The target is the addiction module antidote protein from Candidatus Erwinia dacicola.

Target sequence: MTNKFNNQQEIVEYLNLQAESGYHRVLIAAIRTVVRDKGVDPVAREACMTIDEVGSTLSGKTEPSFSAILKITKALRLKLHFTIA

Starting minibinder: MSEEDLELVLKEVIELPNSGASLEIEIYRDKDGKPYVENVKLTDGKFSKKERRLIRKQLSFFKRLVRNGGEDPADDLENLKAFLIAADEKANQ

Predicted structure:
Amino acid sequence: MTNKFNNQQEIVEYLNLQAESGYHRVLIAAIRTVVRDKGVDPVAREACMTIDEVGSTLSGKTEPSFSAILKITKALRLKLHFTIA
Amino acid sequence: MSEEDLELVLKEVIELPNSGASLEIEIYRDKDGKPYVENVKLTDGKFSKKERRLIRKQLSFFKRLVRNGGEDPADDLENLKAFLIAADEKANQ
């Protein structure tokens, strides 16, 4: 685990900024950064995914399933909600 | 110029052909080996005001993550490049 983020609120701010663009590849790369910071192994375990599944989902080389993204964000202790733009 | 013996770690120039923008970034290490971003230059391109604001926010986060992360700054740069490339591709749509 690195110290790239000071707390969970900073992670939320970072991910929301990346999502603001509307570019899914940007958000996927940002989620990958957070997962690497927290540790791929514990995140994969919490998401009930293999390390390879997490890696391929976040690789940017394929279109990930939305269910895989939801499993990963839930493992990061994040909830999706929508606001008015 | 700097009075200290700073180590240049990475210099990147990113050309964005659809918008016409380019980005120049230099990353250095200070005496303690901690990386930091210097000389960020983004030229004007065919980006909207909203996109330029988002790009500036992205650059602000990039600088902070490089400074605070203690990791290989190439990963942080790759994420920034992904944003810029995606924004450039959308400008072509």

All structures and effects on binding described here are computed predictions, not measurements.

## Trial 1: L54V+D76E

Under L54V+D76E, the predicted interface becomes neither stronger nor weaker. In binder helix 1, L54 rests against target E20, while the shorter valine only grazes L17 and E20. In binder helix 2, E76 keeps the salt bridge that D76 makes with target K4, so either acid seems to serve. The starting design remains the running best.

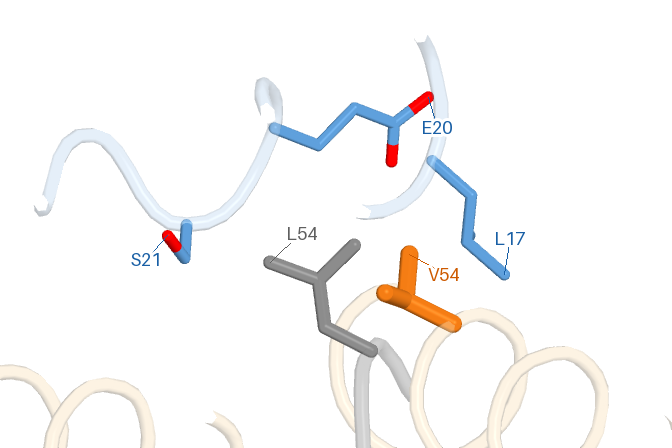
L54V beside target L17, E20 and S21, with the old side chain gray, the new one orange and target residues blue. Throughout, dashed lines are the polar contacts of just the one model drawn; a bond that most other predictions lack is treated as absent in the text.

## Trial 2: S60R

Computed against the running best, S60R is positive for binding. Neither serine nor arginine at this helix 1 position holds a steady target contact. Elsewhere, binder N68 now meets target K4 and binder F83 reaches target Q18, so the benefit may be indirect. S60R is carried forward.

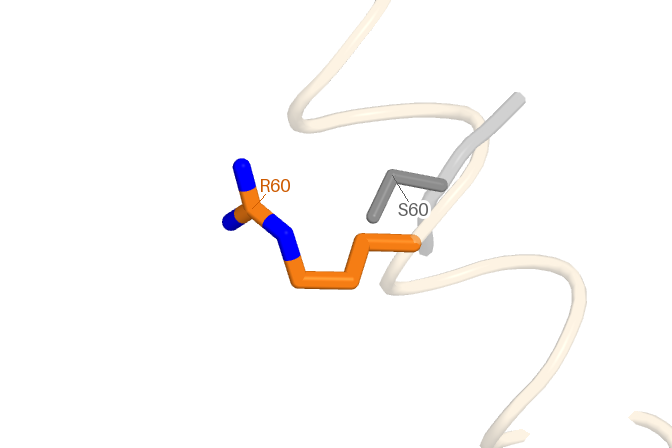
S60R, with no target residue near enough to be drawn.

## Trial 3: L65Q+D76A

The L65Q+D76A mutant should bind far less avidly than the running best, and cannot be placed reliably on the target. Binder L65, in helix 1, normally nestles against target K4, F5 and Y14, while D76 pairs with K4. Losing a hydrophobic contact and a charge pair around the same lysine is a plausible cause. Both changes are dropped.

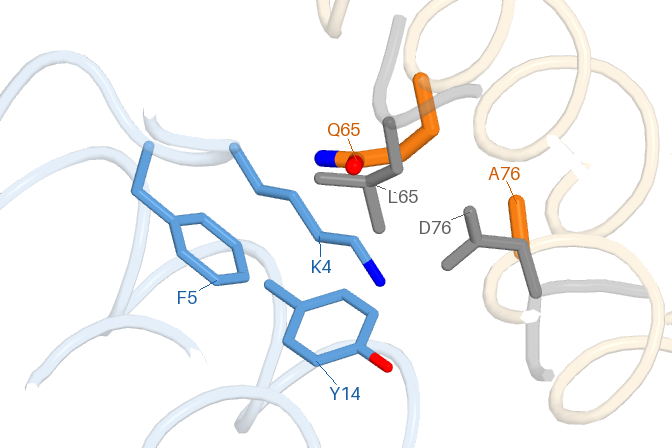
L65Q+D76A with target K4, F5 and Y14.

## Trial 4: K57F+F61K

Within the binder, K57F+F61K sharply decreases predicted affinity. The binding mode becomes too uncertain to read new contacts. In the running best, these helix 1 residues both touch target L17, and F61 also covers E10, E13 and Y14. Lysine probably replaces that broad ring poorly, though K57F may share the blame. Neither is kept.

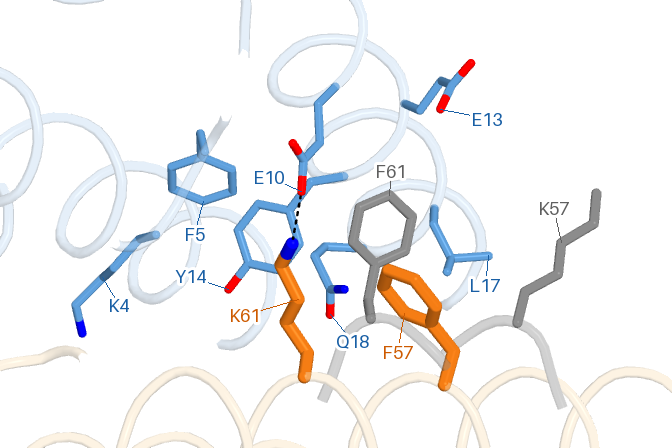
K57F+F61K with target residues including E10, E13, Y14 and L17.

## Trial 5: F61E+R64Y

Under F61E+R64Y, the modelled interface becomes weaker. Binder E61 still touches target Y14 and L17 but loses E10 and E13, acids likely to repel it. Y64, also in helix 1, trades arginine's salt bridge with target E10 for packing against it and hydrogen bonds to N6 and E10. Binder L54 gains target S21, but the contacts gained in trial 2 disappear. The pair is dropped.

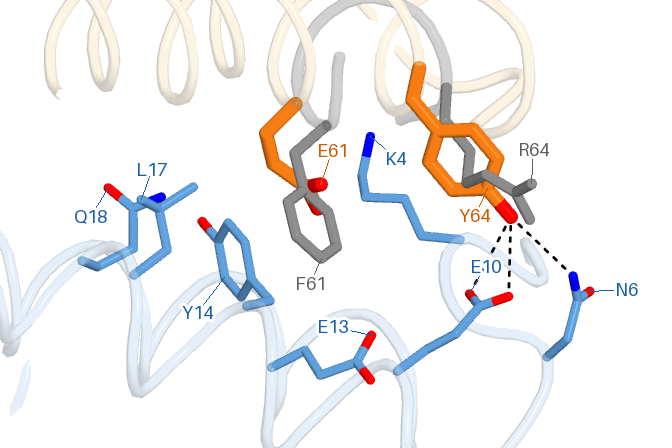
F61E+R64Y with target residues including N6, E10, E13, Y14 and L17.

## Trial 6: L65A+N68Q

For L65A+N68Q, the computed outcome is strongly negative for binding. No dependable arrangement of the complex emerges. Alanine is probably too small to replace leucine against target K4, F5 and Y14, although lengthening binder N68, which also lies against K4, could contribute. The running best stands.

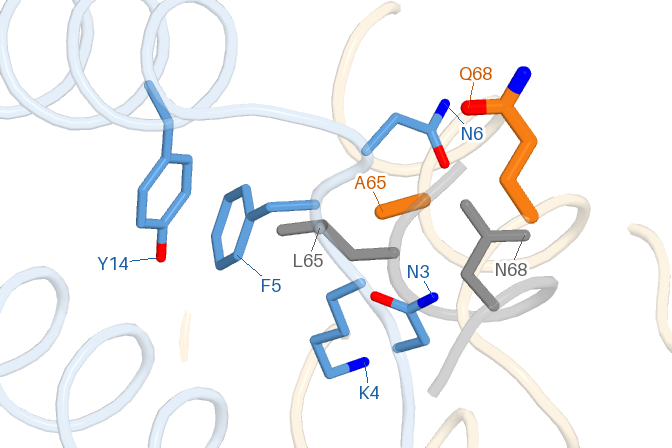
L65A+N68Q with target N3, K4, F5, N6 and Y14.

## Trial 7: R64L+F83N

The R64L+F83N mutant is expected to bind much less avidly than the running best. Its position on the target is uncertain. Leucine cannot make R64's salt bridge to target E10, and asparagine lacks the ring that F83, in helix 2, sets against target L17, Q18, S21 and V26. Either loss could matter, and both changes are discarded.

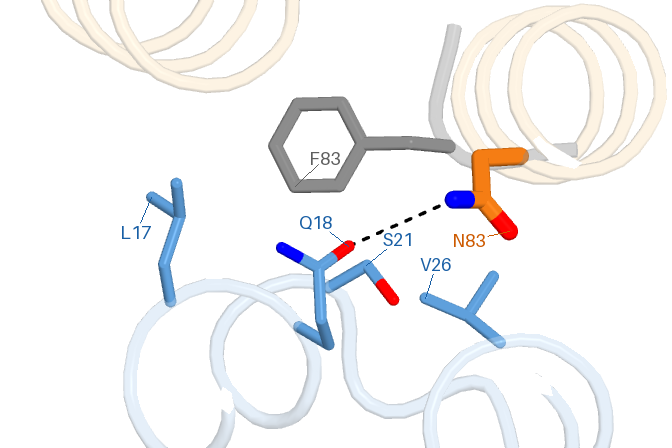
F83N with target L17, Q18, S21 and V26.

## Trial 8: L65R

On its own, L65R decreases the binder's predicted affinity. Arginine keeps target F5, hydrogen bonds to the K4 backbone and pairs with E10, but leaves Y14, and the binder shifts. Binder R64 switches from target E10 to E13, binder K57 pairs with target E20, and binder D72 makes a backbone hydrogen bond with target N3. Binder N68 and D76 both lose target K4. The new polar contacts apparently do not make up for leucine's fit, so L65 stays.

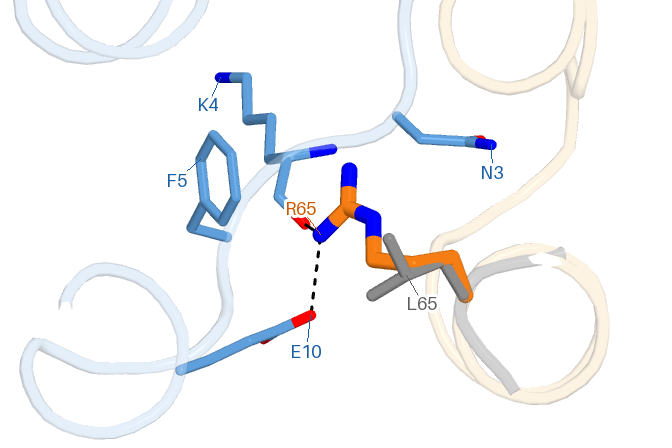
L65R with target N3, K4, F5 and E10, the old binder overlaid on the new pose.

## Trial 9: A86R

Under A86R, the interface is predicted to weaken. Both side chains at this helix 2 position touch target Y23, so arginine adds no partner, while binder F83 loses target Q18. The extra bulk may unsettle the helix. A86 is retained.

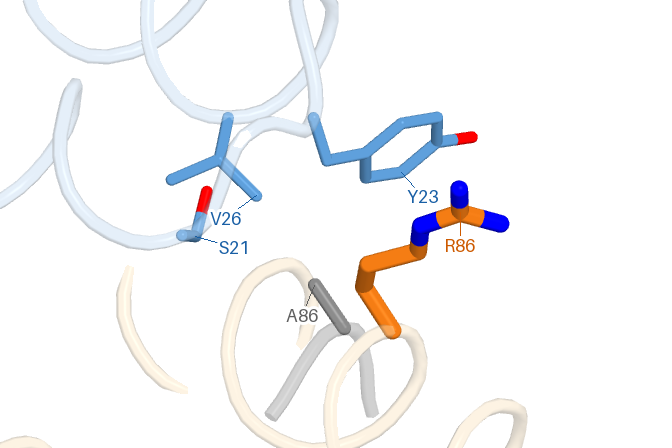
A86R with target S21, Y23 and V26.

## Trial 10: G69A+F83L

Computed against the running best, G69A+F83L is heavily negative for binding. The binder finds no convincing placement. G69, in helix 1, only skims target K4, and an added methyl might crowd that spot. Leucine keeps position 83 hydrophobic but gives up the flat ring. The effects cannot be separated, and neither change is kept.

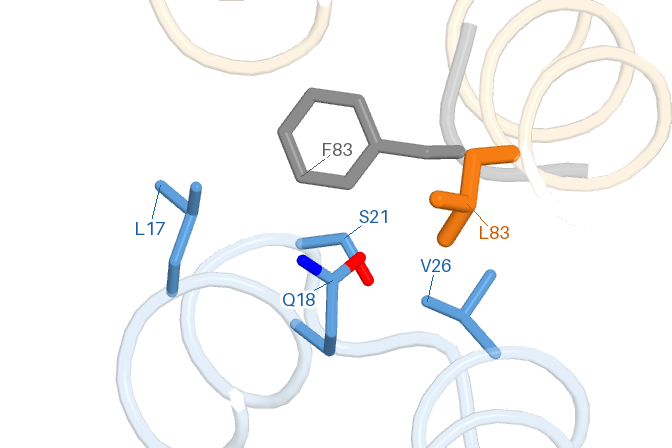
F83L with target L17, Q18, S21 and V26.

## Trial 11: F83M

The F83M mutant should bind less avidly than the running best. Methionine retains target V26 but loses L17, Q18 and S21, and binder L54 comes away from target E20. This isolated change suggests that the site needs phenylalanine's shape as well as its hydrophobicity, consistent with trials 7 and 10. F83 stays.

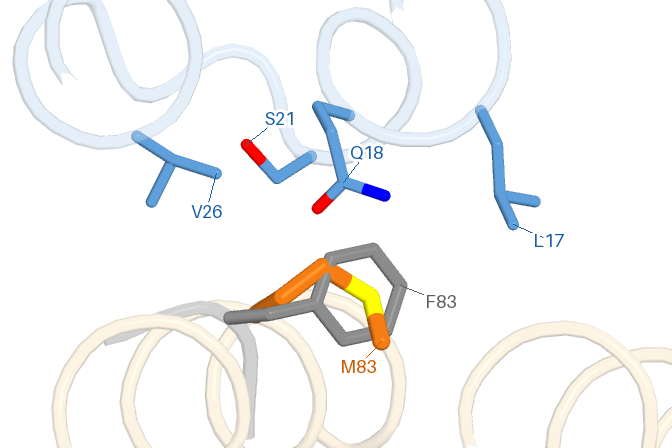
F83M with target L17, Q18, S21 and V26.

## Trial 12: N68W

Within the binder, N68W lowers computed affinity. Asparagine sits against target K4, whereas tryptophan only brushes N3 and K4, suggesting that the large ring finds no pocket. Binder R64 gains a hydrogen bond to target N6, but binder F83 loses Q18. The change is dropped.

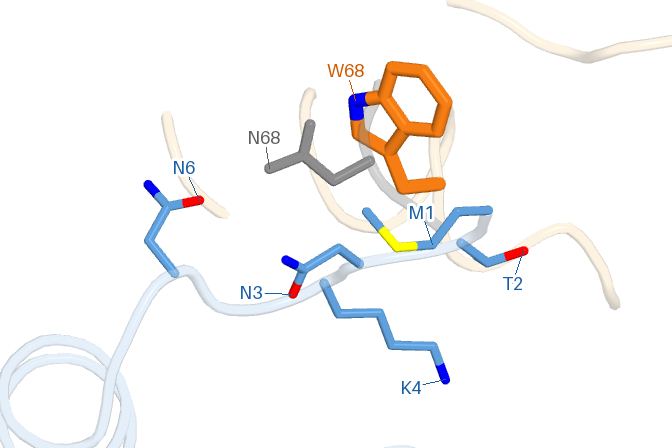
N68W with target M1, T2, N3, K4 and N6.

## Trial 13: L54F+D75G

Under L54F+D75G, the predicted interface becomes weaker. Binder F54 touches target E20 as leucine does, while G75 gives up the salt bridge to target R36 and may loosen helix 2. Binder F61 and F83 also lose target E10 and Q18, respectively. D75G is the likelier cause, but is not tested alone. The running best is unchanged.

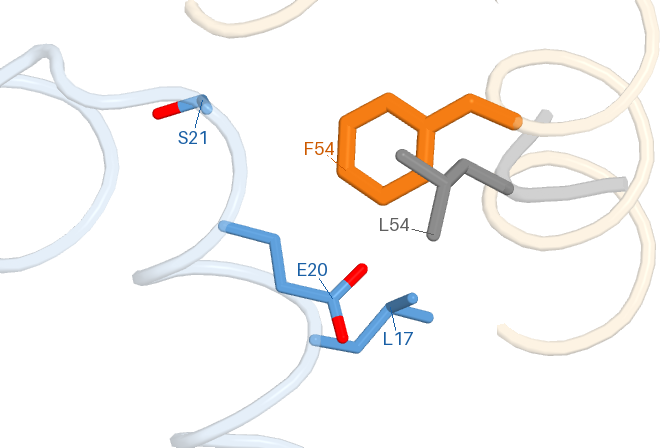
L54F with target L17, E20 and S21.

## Trial 14: R64G

For R64G, the computed outcome is negative for binding. The salt bridge to target E10 vanishes without replacement, and again binder F61 loses E10 and F83 loses Q18. Together with trials 5 and 7, this points to a preference for positive charge here, though glycine may also destabilize the helix. R64 stays.

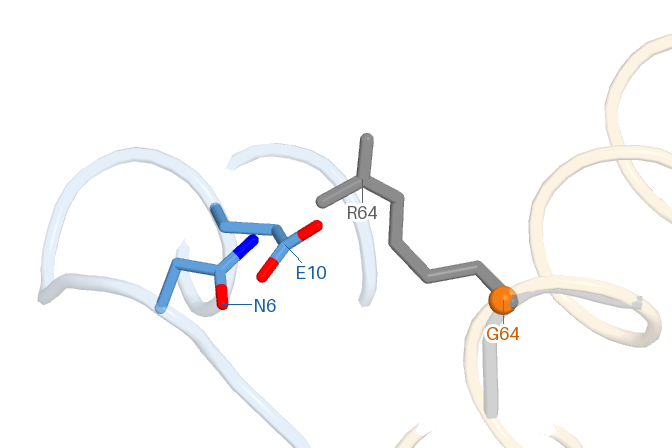
R64G with target N6 and E10.

## Trial 15: K90R

The K90R mutant should bind about as well as the running best. In binder helix 2, lysine and arginine each hydrogen bond to the backbone of target S21, so either long, basic donor seems adequate. K90 is retained.

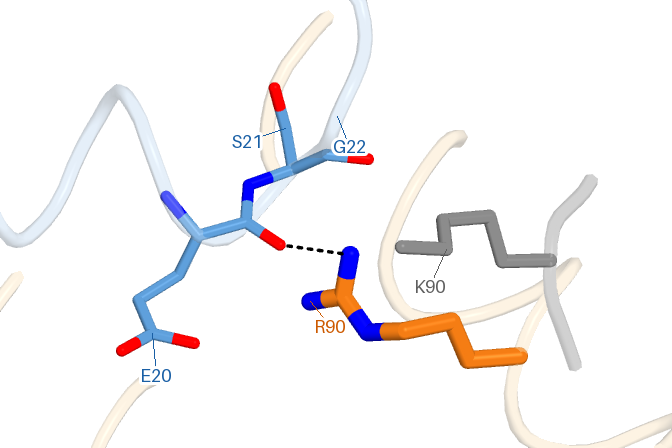
K90R with target E20, S21 and G22.

## Trial 16: K50R+A82L

Within the binder, K50R+A82L greatly increases predicted affinity. In helix 1, K50 has no steady partner, whereas arginine forms a salt bridge with target E20. In helix 2, A82 just grazes target V26, and leucine extends that light contact to R25 and A29. Binder L65 also gains a backbone hydrogen bond with target K4. The new charge pair and the added hydrophobic surface may both help, but neither is isolated. Both are carried forward.

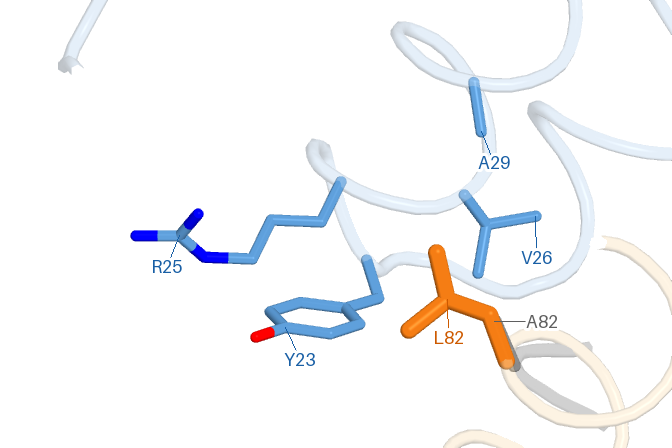
A82L with target Y23, R25, V26 and A29.

## Trial 17: A87M+E89A

Under A87M+E89A, the modelled interface becomes stronger. In binder helix 2, methionine reaches target S21, where alanine makes no steady contact. E89 pairs with target R25 in the starting design but has no lasting partner in the running best, and A89 has none either. Binder L82 now settles against target Y23, and binder K90 hydrogen bonds to the target's E20 backbone. Closer packing of this helix may explain the gain, which belongs to the pair. Both are kept.

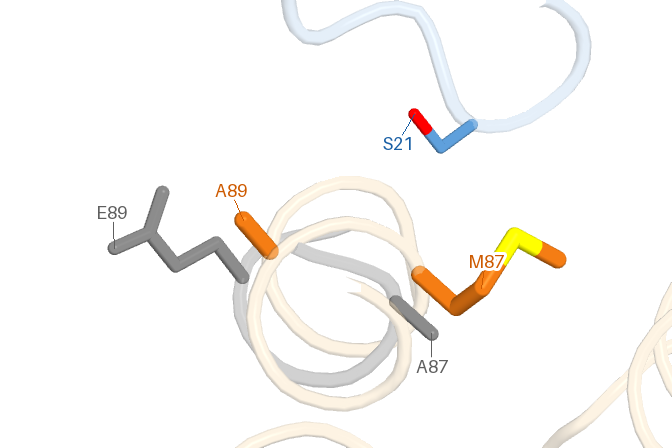
A87M+E89A with target S21.

## The resulting design

The overall best carries K50R+S60R+A82L+A87M+E89A. Its interface is confidently modelled, and it is predicted to bind far better than the starting design.

Final sequence: MSEEDLELVLKEVIELPNSGASLEIEIYRDKDGKPYVENVKLTDGKFSKRERRLIRKQLRFFKRLVRNGGEDPADDLENLKLFLIAMDAKANQ

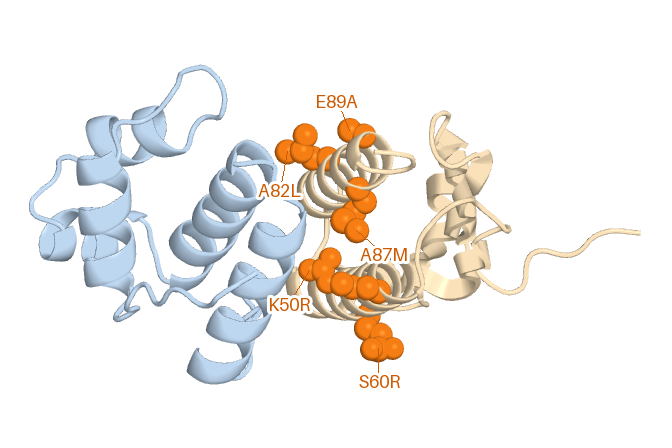
The final complex, with the target pale blue, the binder pale orange and side chains that differ from the start as orange spheres.

## What this target wants

The predictions favor a hydrophobic core from the binder's interface helices: F61 over target Y14 and L17, L65 against K4, F5 and Y14, and F83 across L17, Q18, S21 and V26. Every trial replacing one of these fares worse, though position 61 is only changed in pairs.

Around this core, they favor matched charges: binder R64 for target E10, an acid at 76 for target K4, and probably R50 for target E20 and D75 for target R36. Binder Q58 and N79, never varied, hydrogen bond to target Q18 and T33, and either lysine or arginine suits position 90. Hydrophobic L82 and M87 extend the packing around target S21 to V26, each as part of a favorable pair. R60 helps without a direct contact.

The predictions argue against charged or polar replacements in the core, smaller or more flexible substitutes for F83, removing the charge at 64, and bulky residues such as W68 or R86 that add size without improving the fit.